A protein surface that mixes charged side chains with small nonpolar patches sets a binder a difficult chemical problem: whatever polar groups it strips of water need new partners, and its own side chains must fit the space between them. The transcriptional regulator MraZ from Cytophagales presents such a surface, and the binder here is a minibinder of 89 residues. All the structures and effects on binding described below are computed predictions, not laboratory measurements.

Target sequence: MGIFSGRYECKVDPKGRLALPARIKAAIPDSNGDTLVLRHGDDGCLALYPHVEFNKLLNQVNSLSDRDPLHRKIKRAFFEGMTEVELDSAGRFLIPKTFLQAAGIDKDASVNGMGSYVEIWNPDKYTANKIDDNDELTTLMDQNIL

Starting binder sequence: SSKKEEFIEAAKKILEALKAGESAKENQEKFLSLIEEVAETPKGNPNIAGQAENIYAVVKNYPKDLTEDELREDVMFYLEELIEELERQ

Predicted starting complex, target first:
């Protein structure tokens, strides 16, 4: 199982397609096949998952009670905000316009590995949200992980 | 340097041929040859070599059922990306 890592500057073509960087494409599990799951991500980005990783999130959402009105609302919003996308032989996939608009993505996108999944950002929004000081990162990791 | 300027000139020549309606398949092959040379240049910029390898993987693997016009548009898109990267460096 590969690890999605790094930040890549990518272009969205006039048809709305984005080509995955070679290293991101190489980290997709061989058993995954040609589709990925695209959803609205946290903080206004898009999130892109191989099926094995998406199924973990799906199991959590499916644990919500269908008898609880709030849980049904959550499930409706979750499933409305996701879609399958197909990679072509060149490693490109179509991002629906509603997803591009929601994330504020025009011609330029930042593709970022998140270990087990991938995020796709408006580059300016990504810069506004990132931690870019190693000392700050070390401090935050100490407070939250160790 | 003059090698970078040679790559830019070659890339712009391919772009002009595509804009003039010359064979998209033939110009795809010219572009692939140029990308290989950019990626393999020993004294080249490492950032450009990595980006050239990514562009090569995309252009090499286009679907085989593209029309002439679709192939022209796709090749032109990535050719412009390579030119932008070369000029930025």
């Amino acid at each position: 199982m590969g690890i999605f890592s790094g930040r890549y500057e990518c272009k969205v073509d006039p048809k709305g397609r984005l080509a995955l960087p070679a290293r991101i494409k190489a980290a997709i599990p061989d058993s995954n096949g040609d589709t990925l799951v695209l959803r609205h991500g946290d903080d206004g980005c898009l999130a892109l998952y191989p099926h094995v990783e998406f199924n973990k999130l799906l199991n959590q959402v499916n644990s919500l009670s269908d008898r609880d009105p709030l849980h049904r609302k959550i499930k409706r919003a979750f499933f409305e905000g996701m879609t399958e996308v197909e990679l072509d032989s060149a490693g490109r996939f179509l991002i629906p316009k509603t997803f591009l608009q929601a994330a504020g993505i025009d011609k330029d996108a930042s593709v970022n590995g998140m270990g087990s999944y991938v995020e796709i950002w408006n580059p300016d929004k990504y810069t506004a949200n990132k931690i870019d000081d190693n000392d700050e990162l070390t401090t935050l990791m100490d407070q939250n992980i160790l | 340097s003059s090698k970078k300027e040679e790559f830019i000139e070659a890339a712009k020549k391919i772009l002009e041929a595509l804009k003039a309606g010359e064979s998209a398949k033939e110009n795809q092959e010219k572009f692939l040859s140029l990308i290989e040379e950019v990626a393999e240049t020993p004294k080249g910029n490492p950032n450009i070599a990595g980006q050239a390898e990514n562009i090569y993987a995309v252009v090499k693997n286009y679907p085989k059922d593209l029309t002439e016009d679709e192939l022209r548009e796709d090749v032109m898109f990535y050719l412009e990306e390579l030119i932008e990267e070369l000029e930025r460096q």

In the starting model, helix 3 of the binder brings Asn54, Val58 and Asn61 to the target, the following loop adds Tyr62 and Pro63, and helix 4 supplies Asp74, Phe77, Glu81 and Glu84. Each variant makes one replacement in the working design, meaning the best binder so far, and is judged against it.

E84W, in helix 4, makes the modelled interaction much weaker. The binder's Glu84 forms a salt bridge with target Lys11, whereas the tryptophan variant cannot be placed reliably on the target. Losing the charge pair and adding a bulky ring are both plausible causes.

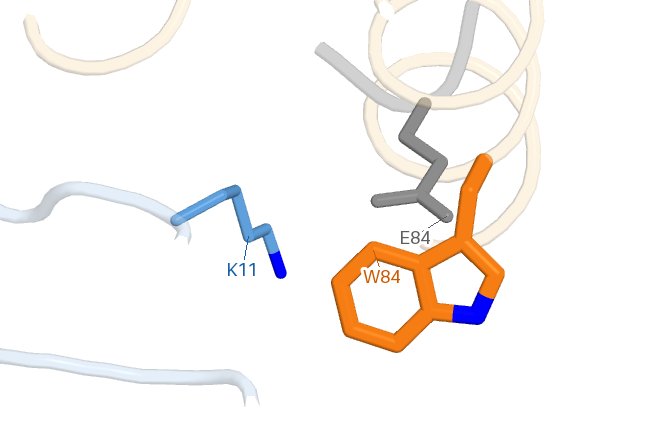
E84W is shown beside target Lys11, with the old side chain in gray, the new one in orange and the target residue in blue. These views use one predicted model apiece and draw its polar contacts as dashes; the text follows the consensus of the predictions, so the two can differ.

D74E, earlier in the same helix, brings a large predicted loss. Like aspartate, glutamate forms salt bridges with target Arg17 and Arg92 and lies near the negative Asp13, but the binder's Val58 loses its contact with target Ala19. The extra methylene may preserve the charge pairing only at the expense of the fit nearby.

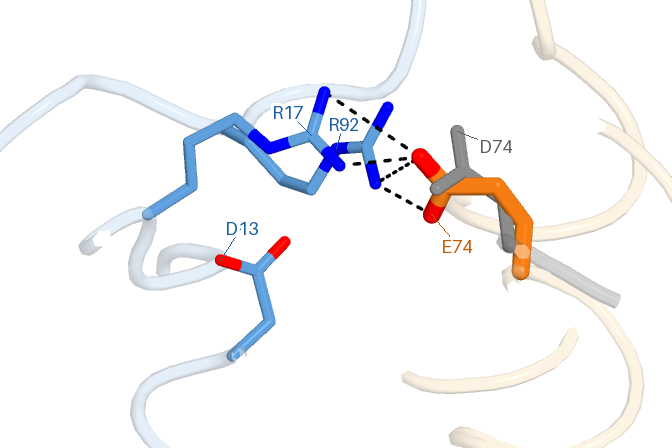
D74E is shown with target Asp13, Arg17 and Arg92.

With F77Q, also in helix 4, the modelled interaction gets far weaker. The phenylalanine ring rests against target Lys11, Asp13 and Pro14, and with glutamine no dependable bound arrangement emerges. A flexible polar amide is probably a poor substitute for a broad nonpolar face.

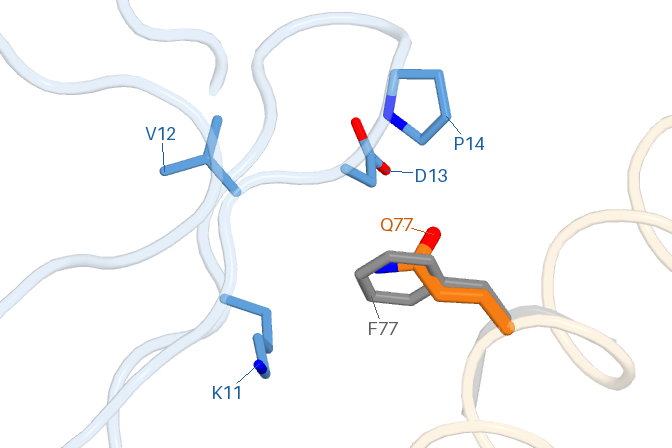
The F77Q variant is laid onto the earlier design's pose, beside target Lys11, Val12, Asp13 and Pro14.

F77H also produces a large predicted loss. Histidine offers a flat aromatic ring to the same stretch of target, yet the binder's position again becomes uncertain. This suggests that a ring is not enough if it is smaller and more polar.

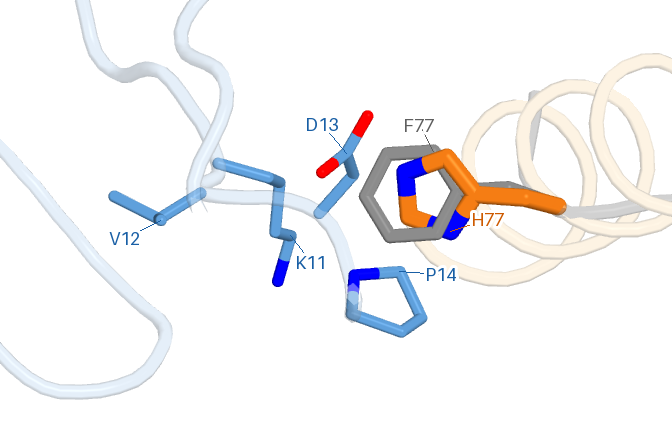
F77H appears with target Lys11, Val12, Asp13 and Pro14.

F77K weakens the modelled interaction sharply and leaves no well-defined complex. Lysine might seem a partner for target Asp13, but it would also bring positive charge toward Lys11. Since all three substitutes fare alike, the simplest inference is that this patch needs the hydrophobic surface of Phe77, which stays.

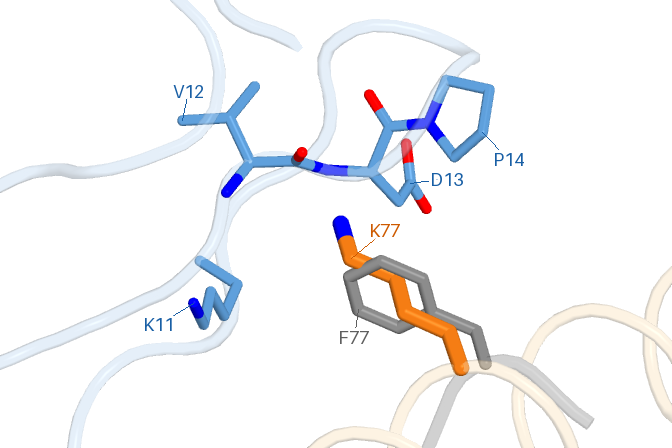
The F77K variant is overlaid on the earlier design's pose, with target Lys11 through Pro14.

In the loop between the helices, Y62D gives a large predicted loss. Tyrosine lies against target Arg92, while aspartate only grazes Ser89, and the binder shifts. Its Glu81 gains salt bridges with target Lys11 and Lys107, but helix 3 gives up the Asn54 hydrogen bond to target Ala22, the Val58 contact with Ala19 and the Asn61 backbone bond to Ala90. New charge pairs apparently cannot make up for unseating that helix.

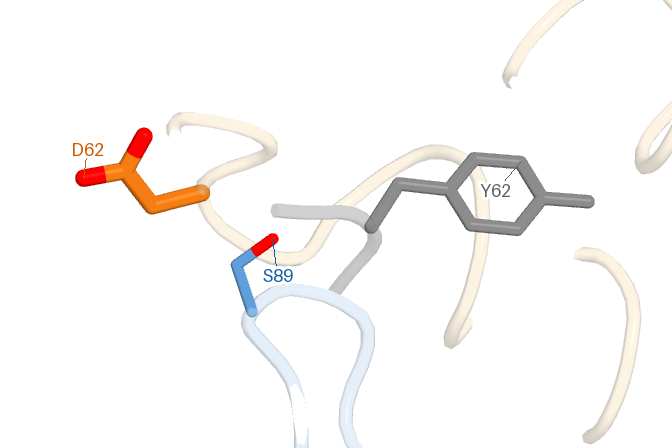
Y62D is shown near target Ser89, with the old binder laid onto the new pose.

E85F, toward the end of helix 4, makes the modelled interaction stronger. Neither side chain keeps a steady contact with the target at this stage, so direct contacts do not explain the result. The binder's Asp74 no longer sits close to the like charge of target Asp13, which may help indirectly. Phe85 joins the working design.

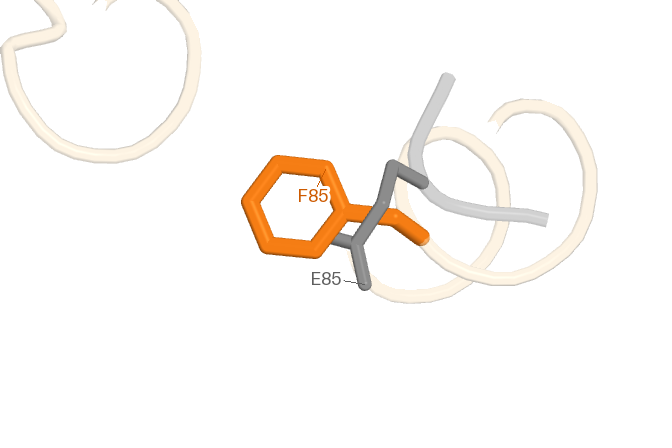
E85F is shown with no target residue near enough to be drawn.

N61T, in helix 3, causes a large predicted loss. The backbone hydrogen bonds to target Ser89 and Ala90 survive, but packing against Ala90 does not. The binder's Asn54 also loses its bond to target Ala22, and Val58 parts from target Arg92. Threonine branches right next to the backbone, which may disturb how this end of the helix settles.

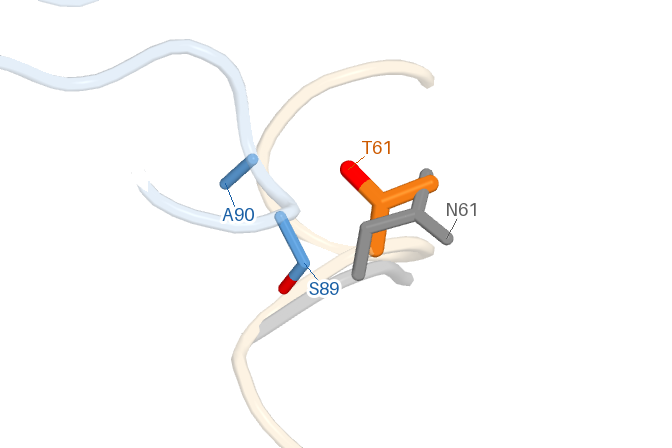
N61T is drawn with target Ser89 and Ala90.

The modelled interaction gets weaker with D74S. A hydrogen bond to target Arg92 takes the place of the salt bridges with Arg17 and Arg92, and the binder's Val58 again leaves target Ala19. Read alongside D74E, this suggests that the position needs both a negative charge and a short reach.

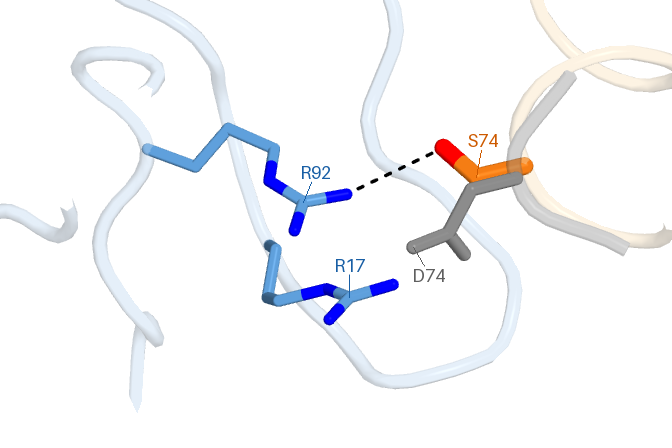
D74S appears beside target Arg17 and Arg92.

For V58Y, in helix 3, the predicted loss is large. Valine nestles against target Ala19 and Arg92, whereas the tyrosine variant finds no convincing placement. The phenol ring is probably too big for the space.

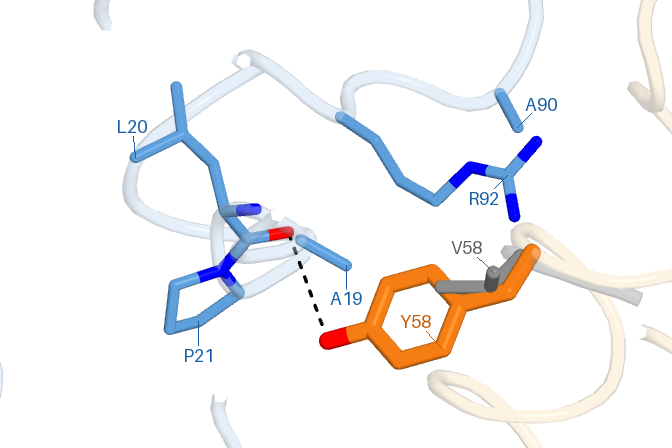
V58Y is shown among target Ala19, Leu20, Pro21, Ala90 and Arg92.

E73D, in helix 4, leaves the modelled interaction about the same. Glutamate only brushes target Lys15, and the shorter aspartate has no lasting contact, so there seems to be little to lose. The working design keeps Glu73.

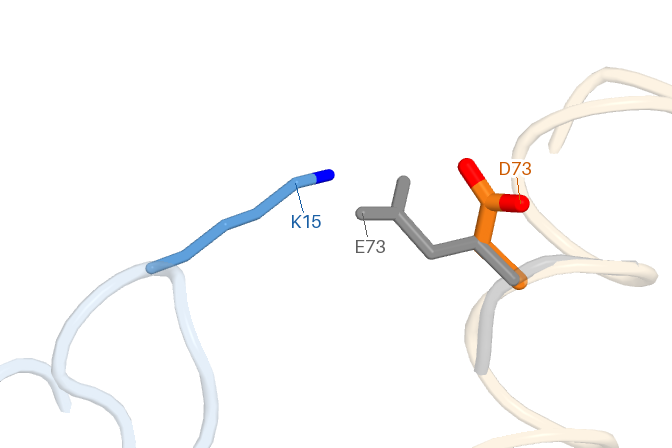
E73D is drawn with target Lys15.

R88N, near the binder's C terminus, yields neither a clear predicted gain nor a loss. Arginine forms a salt bridge with target Glu9 but also lies near the positive Lys11, and asparagine engages neither. The lost attraction and the relieved repulsion may roughly cancel. Arg88 stays.

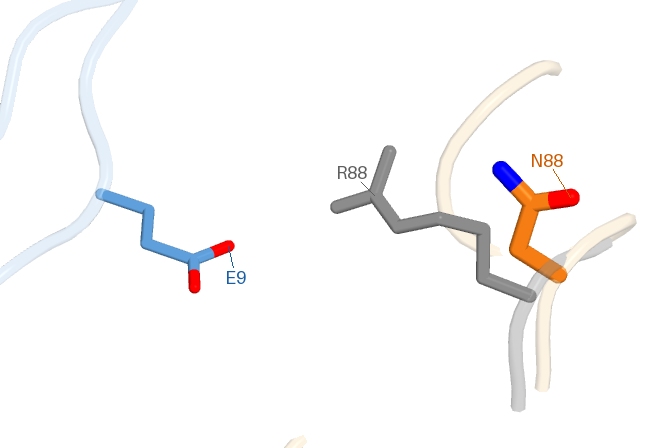
R88N is shown beside target Glu9.

V58L makes the modelled interaction far weaker. Valine's packing against target Ala19 and Arg92 gives way to a complex too uncertain to interpret. Leucine is also hydrophobic and only one carbon larger, so size or shape is the likely difficulty.

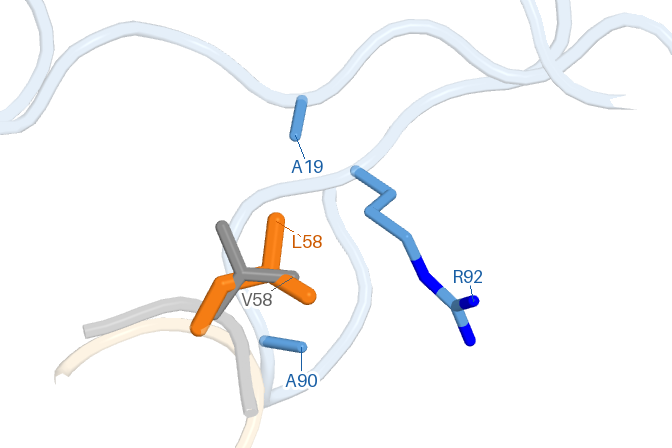
V58L appears with target Ala19, Ala90 and Arg92.

Back in the loop, Y62L brings a predicted gain. Where tyrosine leans on target Arg92, leucine makes only glancing contact with Ser89, Ala90 and Arg92, so the contacts alone do not account for the improvement. Given the result with aspartate, a moderately sized nonpolar residue may simply suit this loop. Leu62 is carried forward with Phe85.

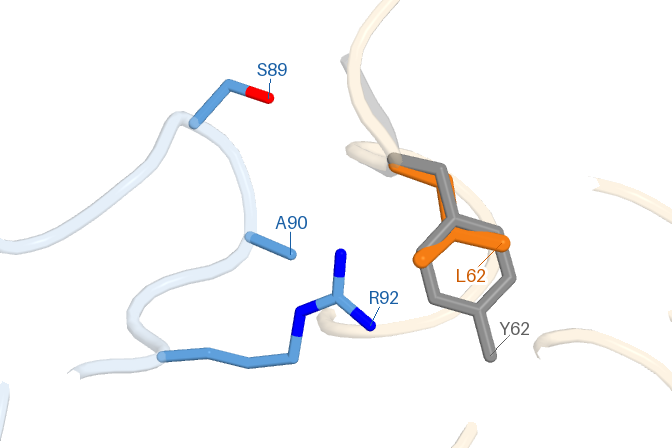
Y62L is drawn with target Ser89, Ala90 and Arg92.

E81F, in helix 4, strengthens the modelled interaction. Glutamate lies against target Lys11, and phenylalanine keeps that contact while also reaching Cys10. Elsewhere, the binder's Gln51 gains a hydrogen bond to the backbone of target Glu9. A lysine has a long hydrocarbon stem beneath its charge, and the ring probably covers this part of the strand better than a carboxylate can. Phe81 enters the working design.

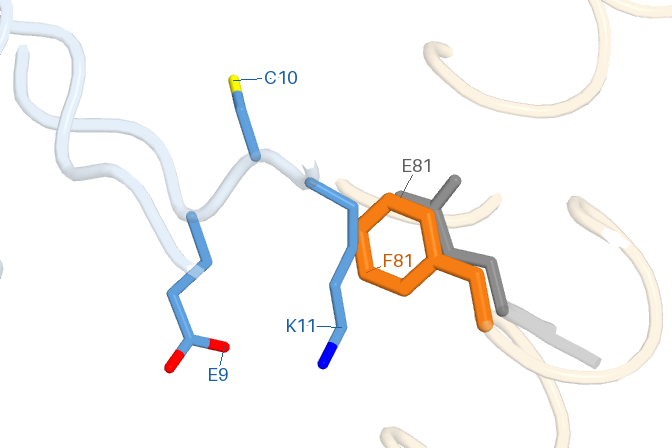
E81F is shown with target Glu9, Cys10 and Lys11.

N61V results in a predicted loss. Valine retains the backbone hydrogen bond to target Ser89 and still touches Ala90, but the backbone-to-backbone bond with Ala90 disappears. Valine and threonine share a branched beta carbon, so their results together hint that this shape fits less well than asparagine, whatever its polarity.

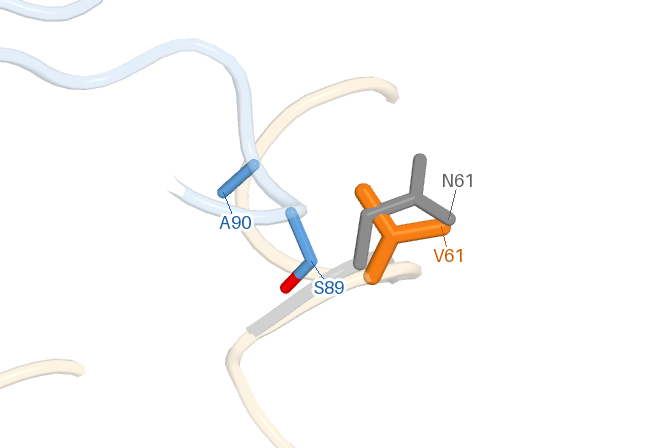
N61V appears beside target Ser89 and Ala90.

V58L, now made in a working design that includes Leu62 and Phe81, weakens the modelled interaction. Leucine keeps the contact with target Ala19 but not with Arg92, and the binder's Phe81 loses touch with target Cys10. The penalty is milder than before, perhaps because the rest of the interface now holds the binder in place, but valine is still preferred.

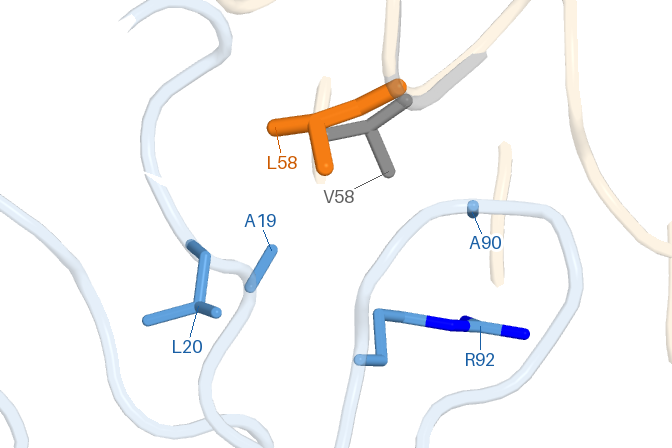
V58L is drawn among target Ala19, Leu20, Ala90 and Arg92.

With E73H, the modelled interaction is essentially unchanged. The faint contact of glutamate with target Lys15 goes, and histidine finds no steady partner. As with aspartate, the position appears peripheral, and the replacement is not kept.

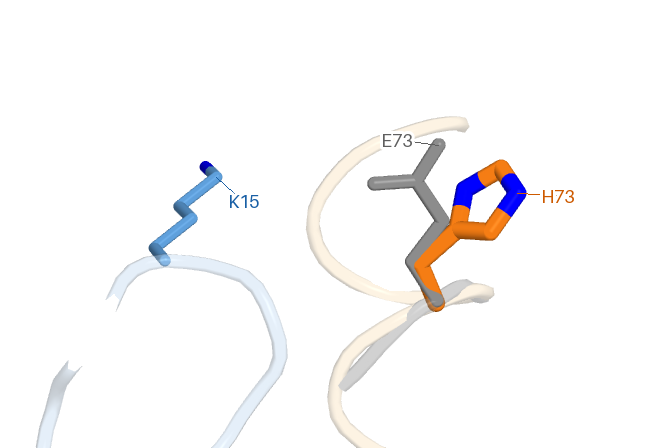
E73H is shown with target Lys15.

The best design overall carries Y62L, E81F and E85F. Its modelled interaction is far stronger than that of the starting binder, and its interface is predicted with confidence.

Final binder sequence: SSKKEEFIEAAKKILEALKAGESAKENQEKFLSLIEEVAETPKGNPNIAGQAENIYAVVKNLPKDLTEDELREDVMFYLEFLIEFLERQ

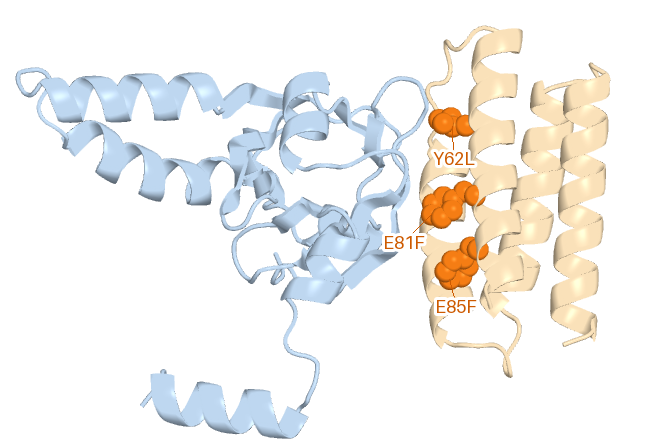
The whole final complex shows the target in pale blue and the binder in pale orange, with side chains that differ from the start as orange spheres.

Against this target, the predictions favor a binder that lays aromatic rings along the stretch from Glu9 to Pro14. On helix 4, Phe77 covers target Lys11 through Pro14, Phe81 covers Cys10 and Lys11, and Phe85, which has no steady partner when first introduced, rests on Glu9 in the final model. Well-placed acids accompany these rings: the short Asp74 pairs with target Arg17 and Arg92, and Glu84 with target Lys11, even though the like charges of target Asp13 and Asp108, respectively, lie nearby in the final complex.

On helix 3, the predictions favor a close fit, with compact Val58 against target Ala19 and Arg92, and Asn61 bonding through its backbone to target Ser89 and Ala90. The binder's Gln51 and Asn54 add hydrogen bonds to the target backbone, although no variant tests them. Leucine is the preferred residue among those tried at loop position 62, while positions 73 and 88 tolerate the replacements made. The changes to avoid, by these predictions, are polar or charged residues at 77, larger side chains at 58, beta branching at 61, aspartate at 62, a longer or neutral side chain at 74, and tryptophan in place of the acid at 84.